The target is a GNAT family N-acetyltransferase from the Terrabacteria group.

Target sequence: MISRFLADESYWAEGRPRDLVERSIANSLNLGLYEDDRQLGFARVVTDRATFAWICDVLILSEARGKGLGTWLMECVIDHPDLHGLRRFMLVTRDAHEVYRRVGFTELPYPSRIMVRQDRSTSG

Starting minibinder: MTFEELKKIAKKEIKKLKKKLKKKGFKNVKLDKEIKKKKNRLQGQIYGETKDGDKIYIVFFVQKDEKNNGKGPKVFYVAFLLKKNQ

Modelled complex:
Amino acid sequence: MISRFLADESYWAEGRPRDLVERSIANSLNLGLYEDDRQLGFARVVTDRATFAWICDVLILSEARGKGLGTWLMECVIDHPDLHGLRRFMLVTRDAHEVYRRVGFTELPYPSRIMVRQDRSTSG
Amino acid sequence: MTFEELKKIAKKEIKKLKKKLKKKGFKNVKLDKEIKKKKNRLQGQIYGETKDGDKIYIVFFVQKDEKNNGKGPKVFYVAFLLKKNQ
Repeated sequence: MISRFLADESYWAEGRPRDLVERSIANSLNLGLYEDDRQLGFARVVTDRATFAWICDVLILSEARGKGLGTWLMECVIDHPDLHGLRRFMLVTRDAHEVYRRVGFTELPYPSRIMVRQDRSTSG
Repeated sequence: MTFEELKKIAKKEIKKLKKKLKKKGFKNVKLDKEIKKKKNRLQGQIYGETKDGDKIYIVFFVQKDEKNNGKGPKVFYVAFLLKKNQ
């Protein structure tokens, strides 16, 4: 039932296995953006609902861009009842920095304090 | 289009959204936050529940600027579900 409100996985899955996509949705906070019965966008947030939120996916269909909907979707994320009062929201963006600045994101003040461990292989 | 006209459209859309949610099996469907004005739009929130205790929220807005094409203002909404306690 809830998955009917979320995006079809085909346009944001990027070749990920279906079971991984389903598991990520099941363990995330998901928001859908709509006009009537048409889904125009999607946001997925990983969070403990207590200390932080990681914004994983934010997608707006190309036909729906240029109308301020991306900014509004992010406002709904930040105003989400379970996310109110969190100390930290984090995300990674390749080229949408100005969209996120409009809703209060900044670049990291101390980038060297963030570390990553990347798995070089998922070939199992 | 006046604020009062926009408000009438918003109330109509609220009724449509509530009907749609009830038809999909949601219970206790109600306006959760009063309709409020934000710049050139109206915004509000609807609440509902599944029988399993999950909560659904719908934040909607009615936007003023689509009047001149013979079509009324546009209605958009963001929907999200709160699963019971993780």

Every structure and outcome here comes from computation, so the affinities discussed are predictions rather than measurements.

The first variant changes the binder's lysine 71 to leucine, tyrosine 77 to lysine and valine 78 to isoleucine, and predicted affinity is lower than for the starting design, which remains the reference. Loop position 71 has no lasting contact either way. In strand 5, Ile78 meets the same hydrophobic target residues as valine. Lys77 keeps the backbone hydrogen bond to the target's Tyr34 but loses the packing against it and the bond to the Asp36 backbone. That may be the cost, though no mutation is isolated.

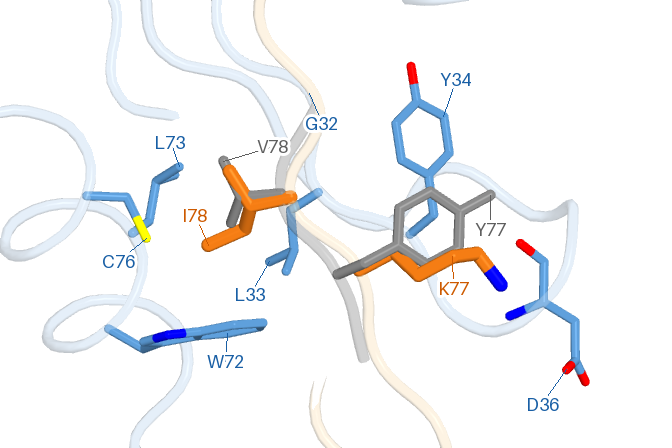
Valine 78 to isoleucine and tyrosine 77 to lysine near the target's Tyr34, Asp36 and Trp72, with old side chains gray, new ones orange and target residues blue. Here and below, any dashes link polar atoms that lie close in one sampled model; the text goes by what most predictions agree on, which may be fewer bonds.

Mutating lysine 24 to tryptophan, phenylalanine 61 to leucine and alanine 79 to tryptophan leaves predicted affinity about the same. Trp24 in helix 1 rests on the target's Met1, Leu61 in strand 4 stays against Trp72, and Trp79 in strand 5 adds contact with Phe5. The binder's Arg41 loses its salt bridge to the target's Glu75, so gains and losses may cancel.

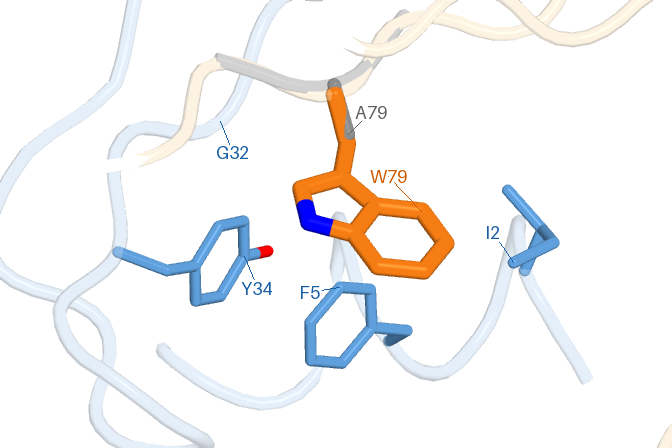
Alanine 79 to tryptophan, with the target's Phe5, Gly32 and Tyr34.

With phenylalanine 80 to glutamine, predicted affinity is lower. This strand 5 ring lies against the target's Leu31, His80 and Pro81. Glutamine gains a hydrogen bond to His80 but lets go of Pro81, and the binder's Leu82 loses His80. The polar bond apparently cannot replace a broad nonpolar surface.

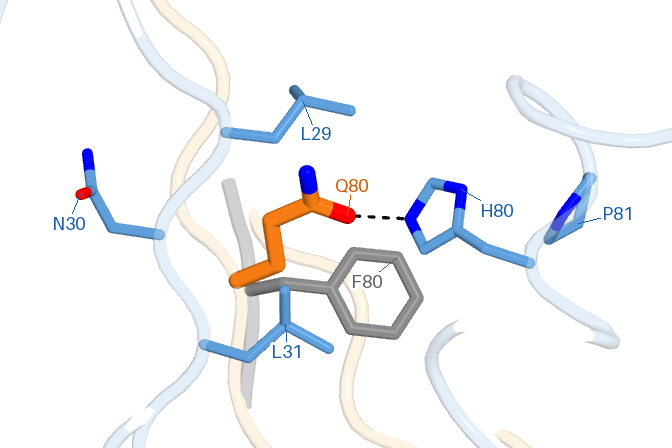
Phenylalanine 80 to glutamine, with the target's Leu31, His80 and Pro81.

Valine 75 to lysine gives higher predicted affinity, and this variant becomes the reference. Both side chains, on strand 5, only graze the target's Tyr34 and Glu35, so direct contacts do not explain the gain. Longer-range attraction to the acidic Glu35, Asp36 and Asp37 is a possibility.

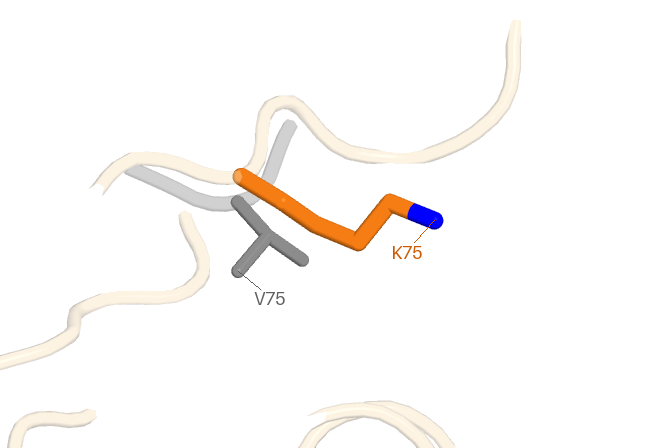
Valine 75 to lysine, with no target residue near enough to draw.

Valine 78 to isoleucine, now alone, makes no appreciable difference to predicted affinity. Either branched side chain sits among the target's Leu31, Leu33, Trp72, Leu73 and Cys76. The site seems to accept the extra carbon without rewarding it, which suggests that the first variant's loss came from its other mutations.

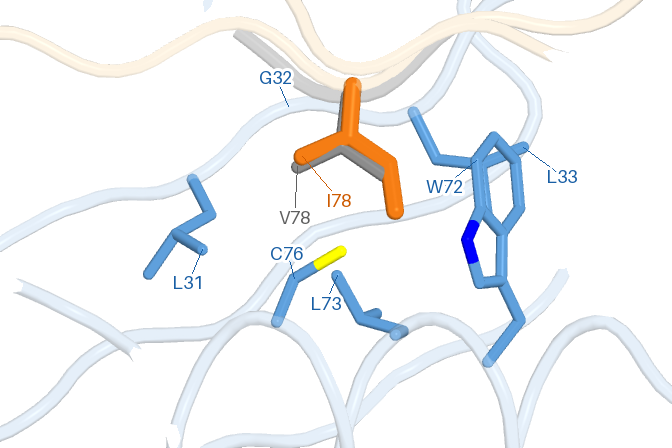
Valine 78 to isoleucine, with the target's Leu31, Leu33, Trp72, Leu73 and Cys76.

Predicted affinity is also essentially unchanged by phenylalanine 61 to glutamine. The ring touches the target's Leu69 and Trp72, while glutamine keeps only Trp72. The binder's Tyr57 and Val59 pick up the target's Pro81 and Trp72 respectively, and its Lys16 loses a salt bridge to Asp36. Position 61 does not appear to need an aromatic residue.

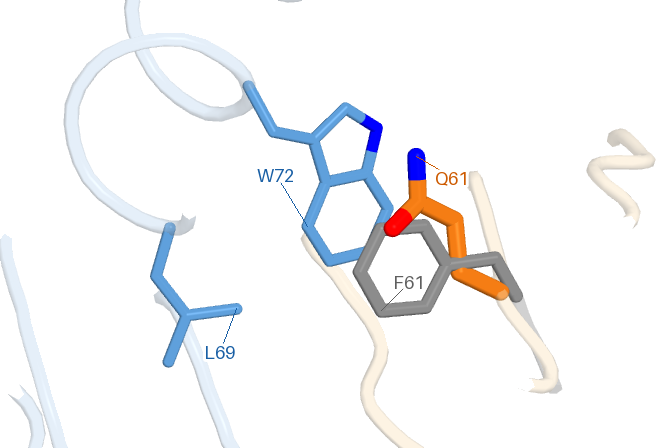
Phenylalanine 61 to glutamine, with the target's Leu69 and Trp72.

Phenylalanine 76 to lysine makes predicted affinity much lower. From strand 5, the ring fits among the target's Glu35, Leu40, Leu69 and Trp72. Lysine forms a salt bridge with Glu35 but no longer reaches Leu40. A thin, charged side chain probably fills this largely hydrophobic pocket poorly, even with a partner for its charge.

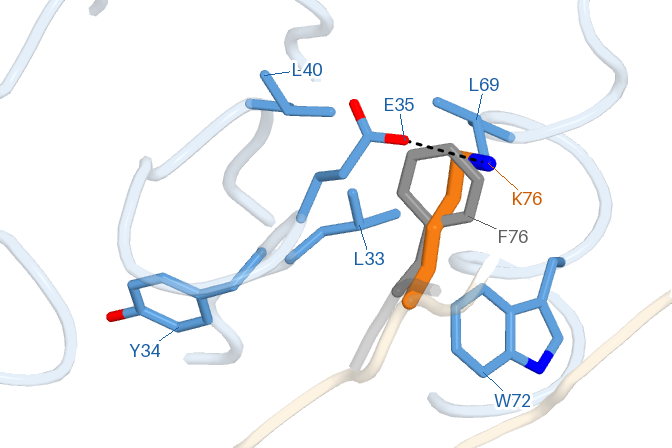
Phenylalanine 76 to lysine, with the target's Glu35, Leu40, Leu69 and Trp72.

For lysine 75 to glutamate, predicted affinity is lower. Glutamate only skims the target's Tyr34, Glu35 and Asp36, much as lysine skims the first two. Repulsion from these acidic neighbors would account for the loss and fit the earlier gain with lysine.

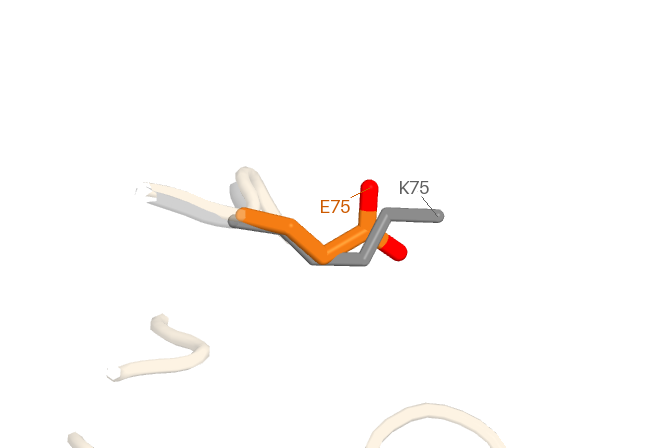
Lysine 75 to glutamate, with no target residue close enough to show.

The variant combining phenylalanine 76 to leucine, tyrosine 77 to isoleucine and alanine 79 to isoleucine has far lower predicted affinity. The binder moves on the target, and strand 5 appears to slip out of register. Leu76 leaves the pocket and takes over the backbone bond to the target's Tyr34. Ile77 turns to Leu33, Leu73 and Cys76, while Ile79 gives up the Gly32 backbone bond for Leu29, Leu31 and His80. The new hydrophobic residues may favor a different alignment, but none can be blamed individually.

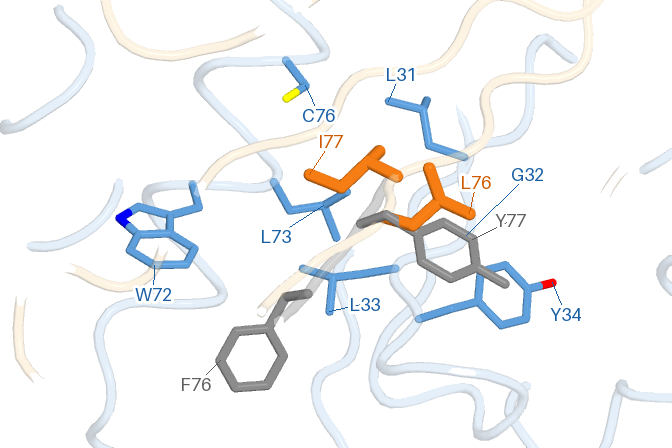
Tyrosine 77 to isoleucine and phenylalanine 76 to leucine, with the target's Leu33, Tyr34, Leu73 and Cys76.

Lysine 38 to leucine leaves predicted affinity about level. This strand 2 lysine has only marginal contact with the target's Glu75, and leucine has no persistent partner, so there seems little to lose.

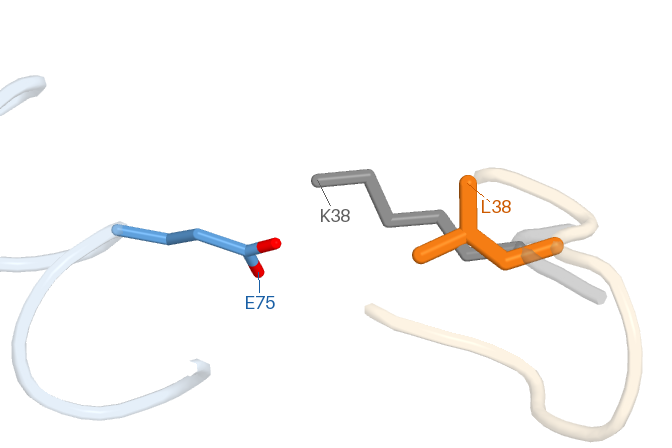
Lysine 38 to leucine, with the target's Glu75.

After lysine 16 to phenylalanine, predicted affinity is lower. The helix 1 lysine forms a salt bridge with the target's Asp36, whereas the ring finds nothing to hold. Positive charge probably suits this acidic loop, although the bridge also disappears in the Gln61 variant without a net penalty.

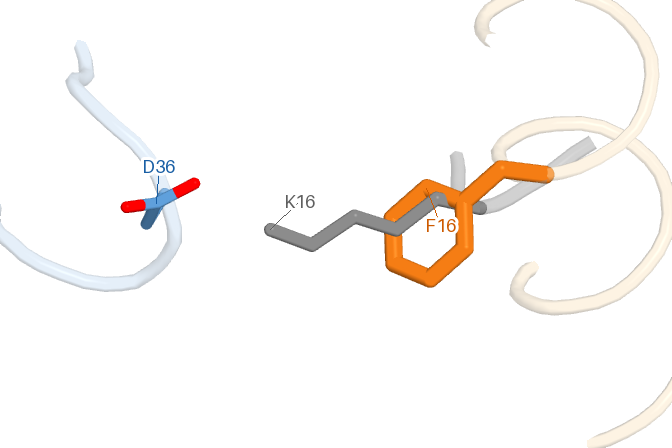
Lysine 16 to phenylalanine, with the target's Asp36.

Together, lysine 75 to asparagine, tyrosine 77 to methionine and leucine 81 to tyrosine give much lower predicted affinity. All lie in strand 5, where the reference has Tyr77 bonded to the target's Tyr34 and Asp36, and Leu81 just brushing Asn30 and His80. The variant cannot be placed reliably on the target, so contacts offer no explanation.

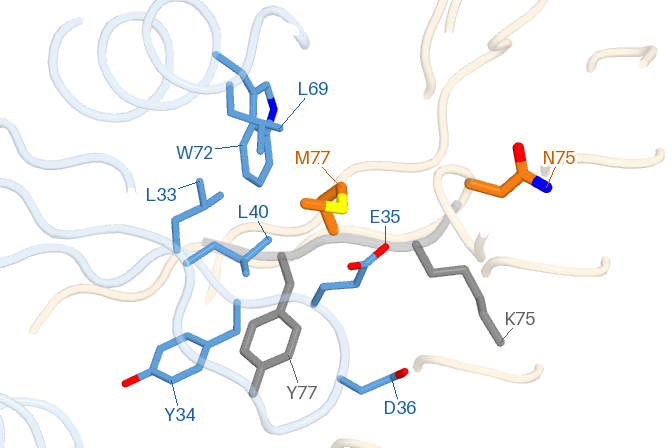
Tyrosine 77 to methionine and lysine 75 to asparagine, with the target's Tyr34, Glu35 and Asp36.

Predicted affinity is far lower with phenylalanine 76 to glutamine, leucine 81 to isoleucine and lysine 83 to proline. Gln76 hydrogen-bonds to the target's Glu35 but loses Leu40 and Leu69. Ile81 gains Ile2, Phe5 and a backbone bond to Asn30, while Pro83 in the following loop makes only glancing contacts. The binder's Phe80 and Leu82 both lose the target's Pro81. The poorly filled pocket is a plausible cause, but these other rearrangements may contribute.

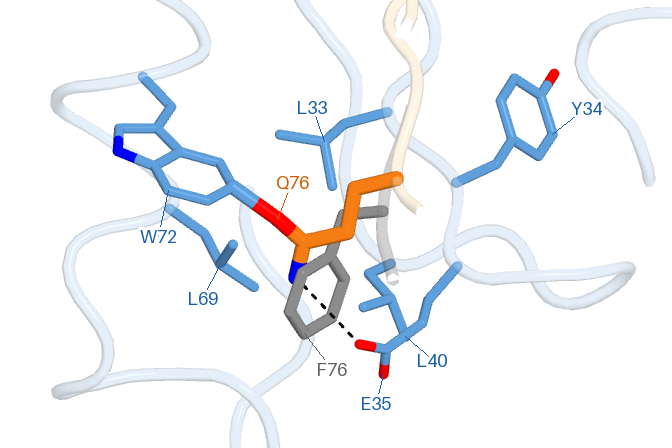
Phenylalanine 76 to glutamine, with the target's Glu35, Leu40, Leu69 and Trp72.

Lysine 75 to histidine results in lower predicted affinity. Histidine hardly reaches the target's Glu35, and lysine has no firm contact either. Since histidine is mostly neutral, the result again suggests that positive charge is what helps here.

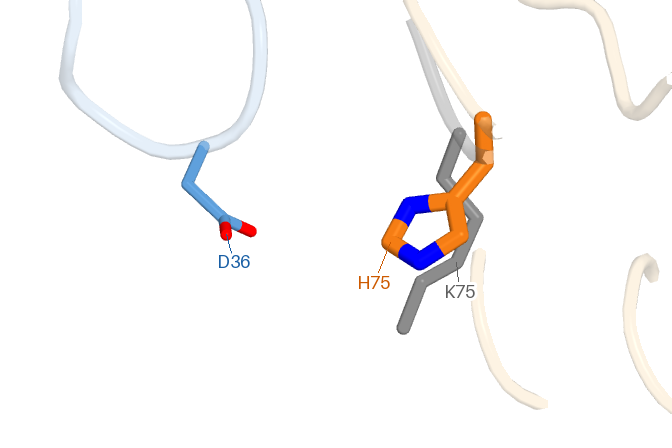
Lysine 75 to histidine, with the target's Asp36.

A variant with valine 59 to leucine, phenylalanine 60 to alanine and tyrosine 77 to valine has much lower predicted affinity. In the reference, strand 4 sets Val59 against the target's Cys76, while Phe60 scarcely meets Trp72. No dependable binding arrangement emerges for the variant. Removing Phe60 might weaken the binder's own core, but the cause is unresolved.

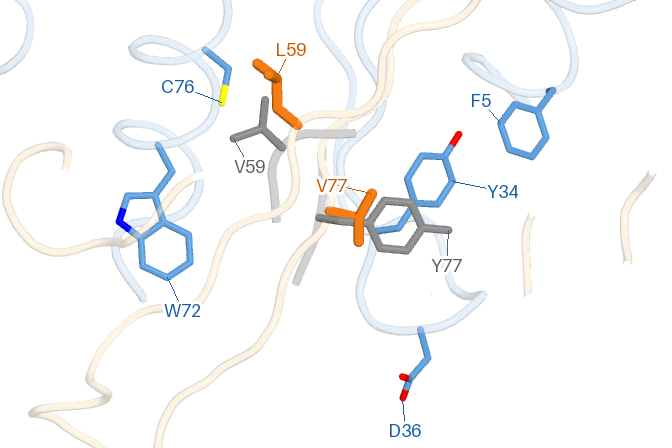
Tyrosine 77 to valine and valine 59 to leucine, with the target's Tyr34, Asp36, Trp72 and Cys76.

On its own, phenylalanine 76 to leucine leads to lower predicted affinity. Leucine keeps the target's Glu35, Leu69 and Trp72 but falls short of Leu40. The penalty is smaller than with lysine, suggesting that the pocket needs both nonpolar character and the reach of the ring.

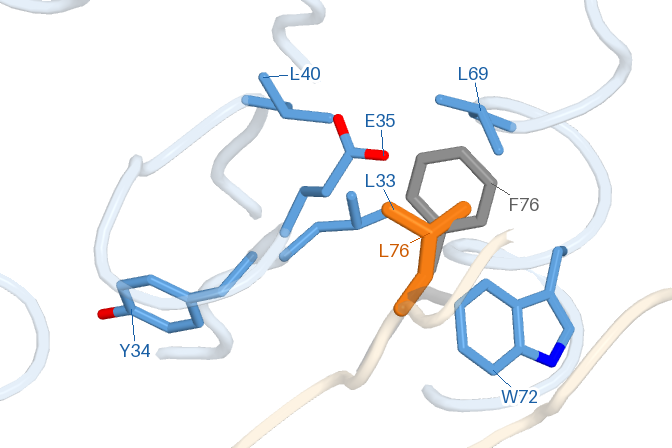
Phenylalanine 76 to leucine, with the target's Glu35, Leu40, Leu69 and Trp72.

With phenylalanine 61 to methionine, tyrosine 77 to glutamine and leucine 82 to glutamine, predicted affinity is higher, and the variant becomes the reference. Met61 retains the target's Trp72 but not Leu69. Gln77 gives up packing against Tyr34 yet preserves the hydrogen bonds to the Tyr34 and Asp36 backbones. Gln82, in strand 5, keeps Pro81, releases His80 and adds a hydrogen bond to Asp82, while the binder's Leu81 gains a backbone bond to the target's His80. Better polar pairing at this end of the strand may help, but the credit belongs to the combination.

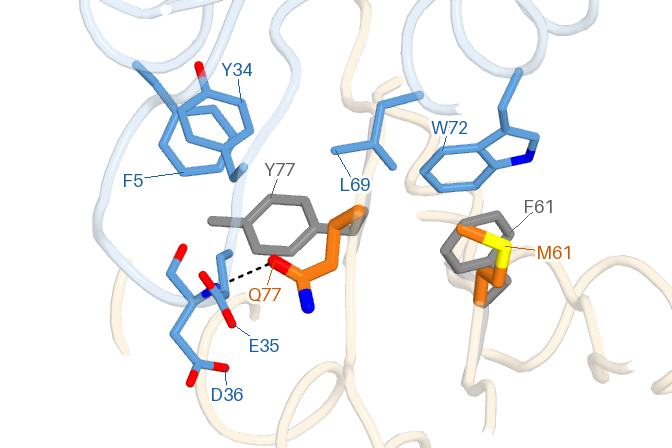
Tyrosine 77 to glutamine and phenylalanine 61 to methionine, with the target's Tyr34, Asp36, Leu69 and Trp72.

Changing glutamate 13 to aspartate, leucine 81 to histidine and glutamine 82 to asparagine makes predicted affinity much lower. In helix 1, Asp13 removes a close approach of like charges with the target's Asp36. However, His81 loses leucine's contacts with the target's Ile2 and Leu6 and its backbone bond to His80. The shorter Asn82 still bonds to Asp82 but trades Pro81 for Arg49. The binder's Lys24 and Ile56 also lose the target's Phe5, so a looser hold on the target's N-terminal helix is a possible cause.

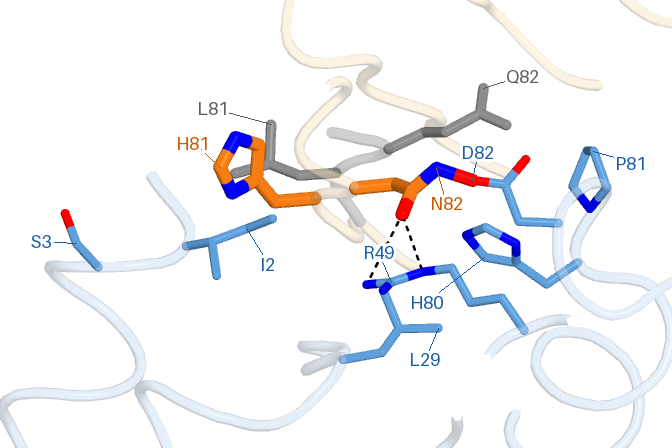
Glutamine 82 to asparagine and leucine 81 to histidine, with the target's Ile2, Arg49, His80, Pro81 and Asp82.

The best design overall carries Met61, Lys75, Gln77 and Gln82. Its predicted affinity is higher than that of the starting design, and its interface is modelled with confidence.

Final sequence: MTFEELKKIAKKEIKKLKKKLKKKGFKNVKLDKEIKKKKNRLQGQIYGETKDGDKIYIVFMVQKDEKNNGKGPKKFQVAFLQKKNQ

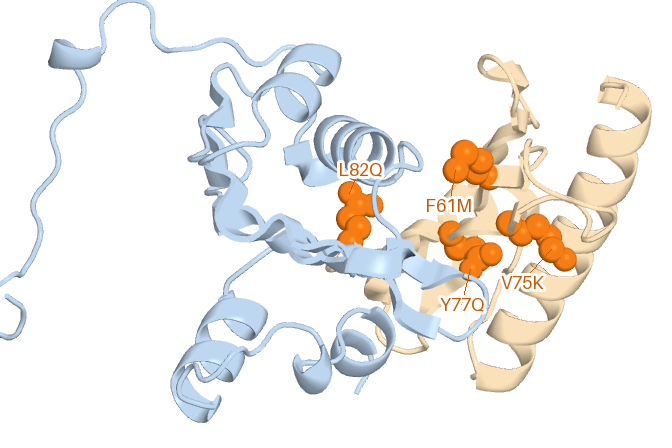
The whole final complex, with the target pale blue, the binder pale orange and the side chains that differ from the start as orange spheres.

The predictions favor a binder whose strand 5 pairs with the target's strand, through backbone bonds from position 77 to Tyr34 and from position 79 to Gly32. Hydrophobic side chains anchor this pairing. Phe76 fills the pocket formed by the target's Leu40, Leu69 and Trp72, valine or isoleucine at 78 sits by Leu31, Leu73 and Cys76, and Phe80 covers His80 and Pro81. The binder's Leu81 meets the target's Ile2 and Leu6, though its contribution is not isolated.

Around these anchors, the predictions favor lysine at binder positions 16 and 75, near the target's acidic Glu35 to Asp37 stretch. Glutamines at 77 and 82 are favored as a set with Met61, while positions 38 and 61 tolerate the substitutions tried. The changes to avoid are shrinking Phe76, trading Phe76 or Phe80 for a polar side chain even when it gains a bond, removing positive charge beside the acidic loop, and combining hydrophobic mutations that may shift the register of strand 5.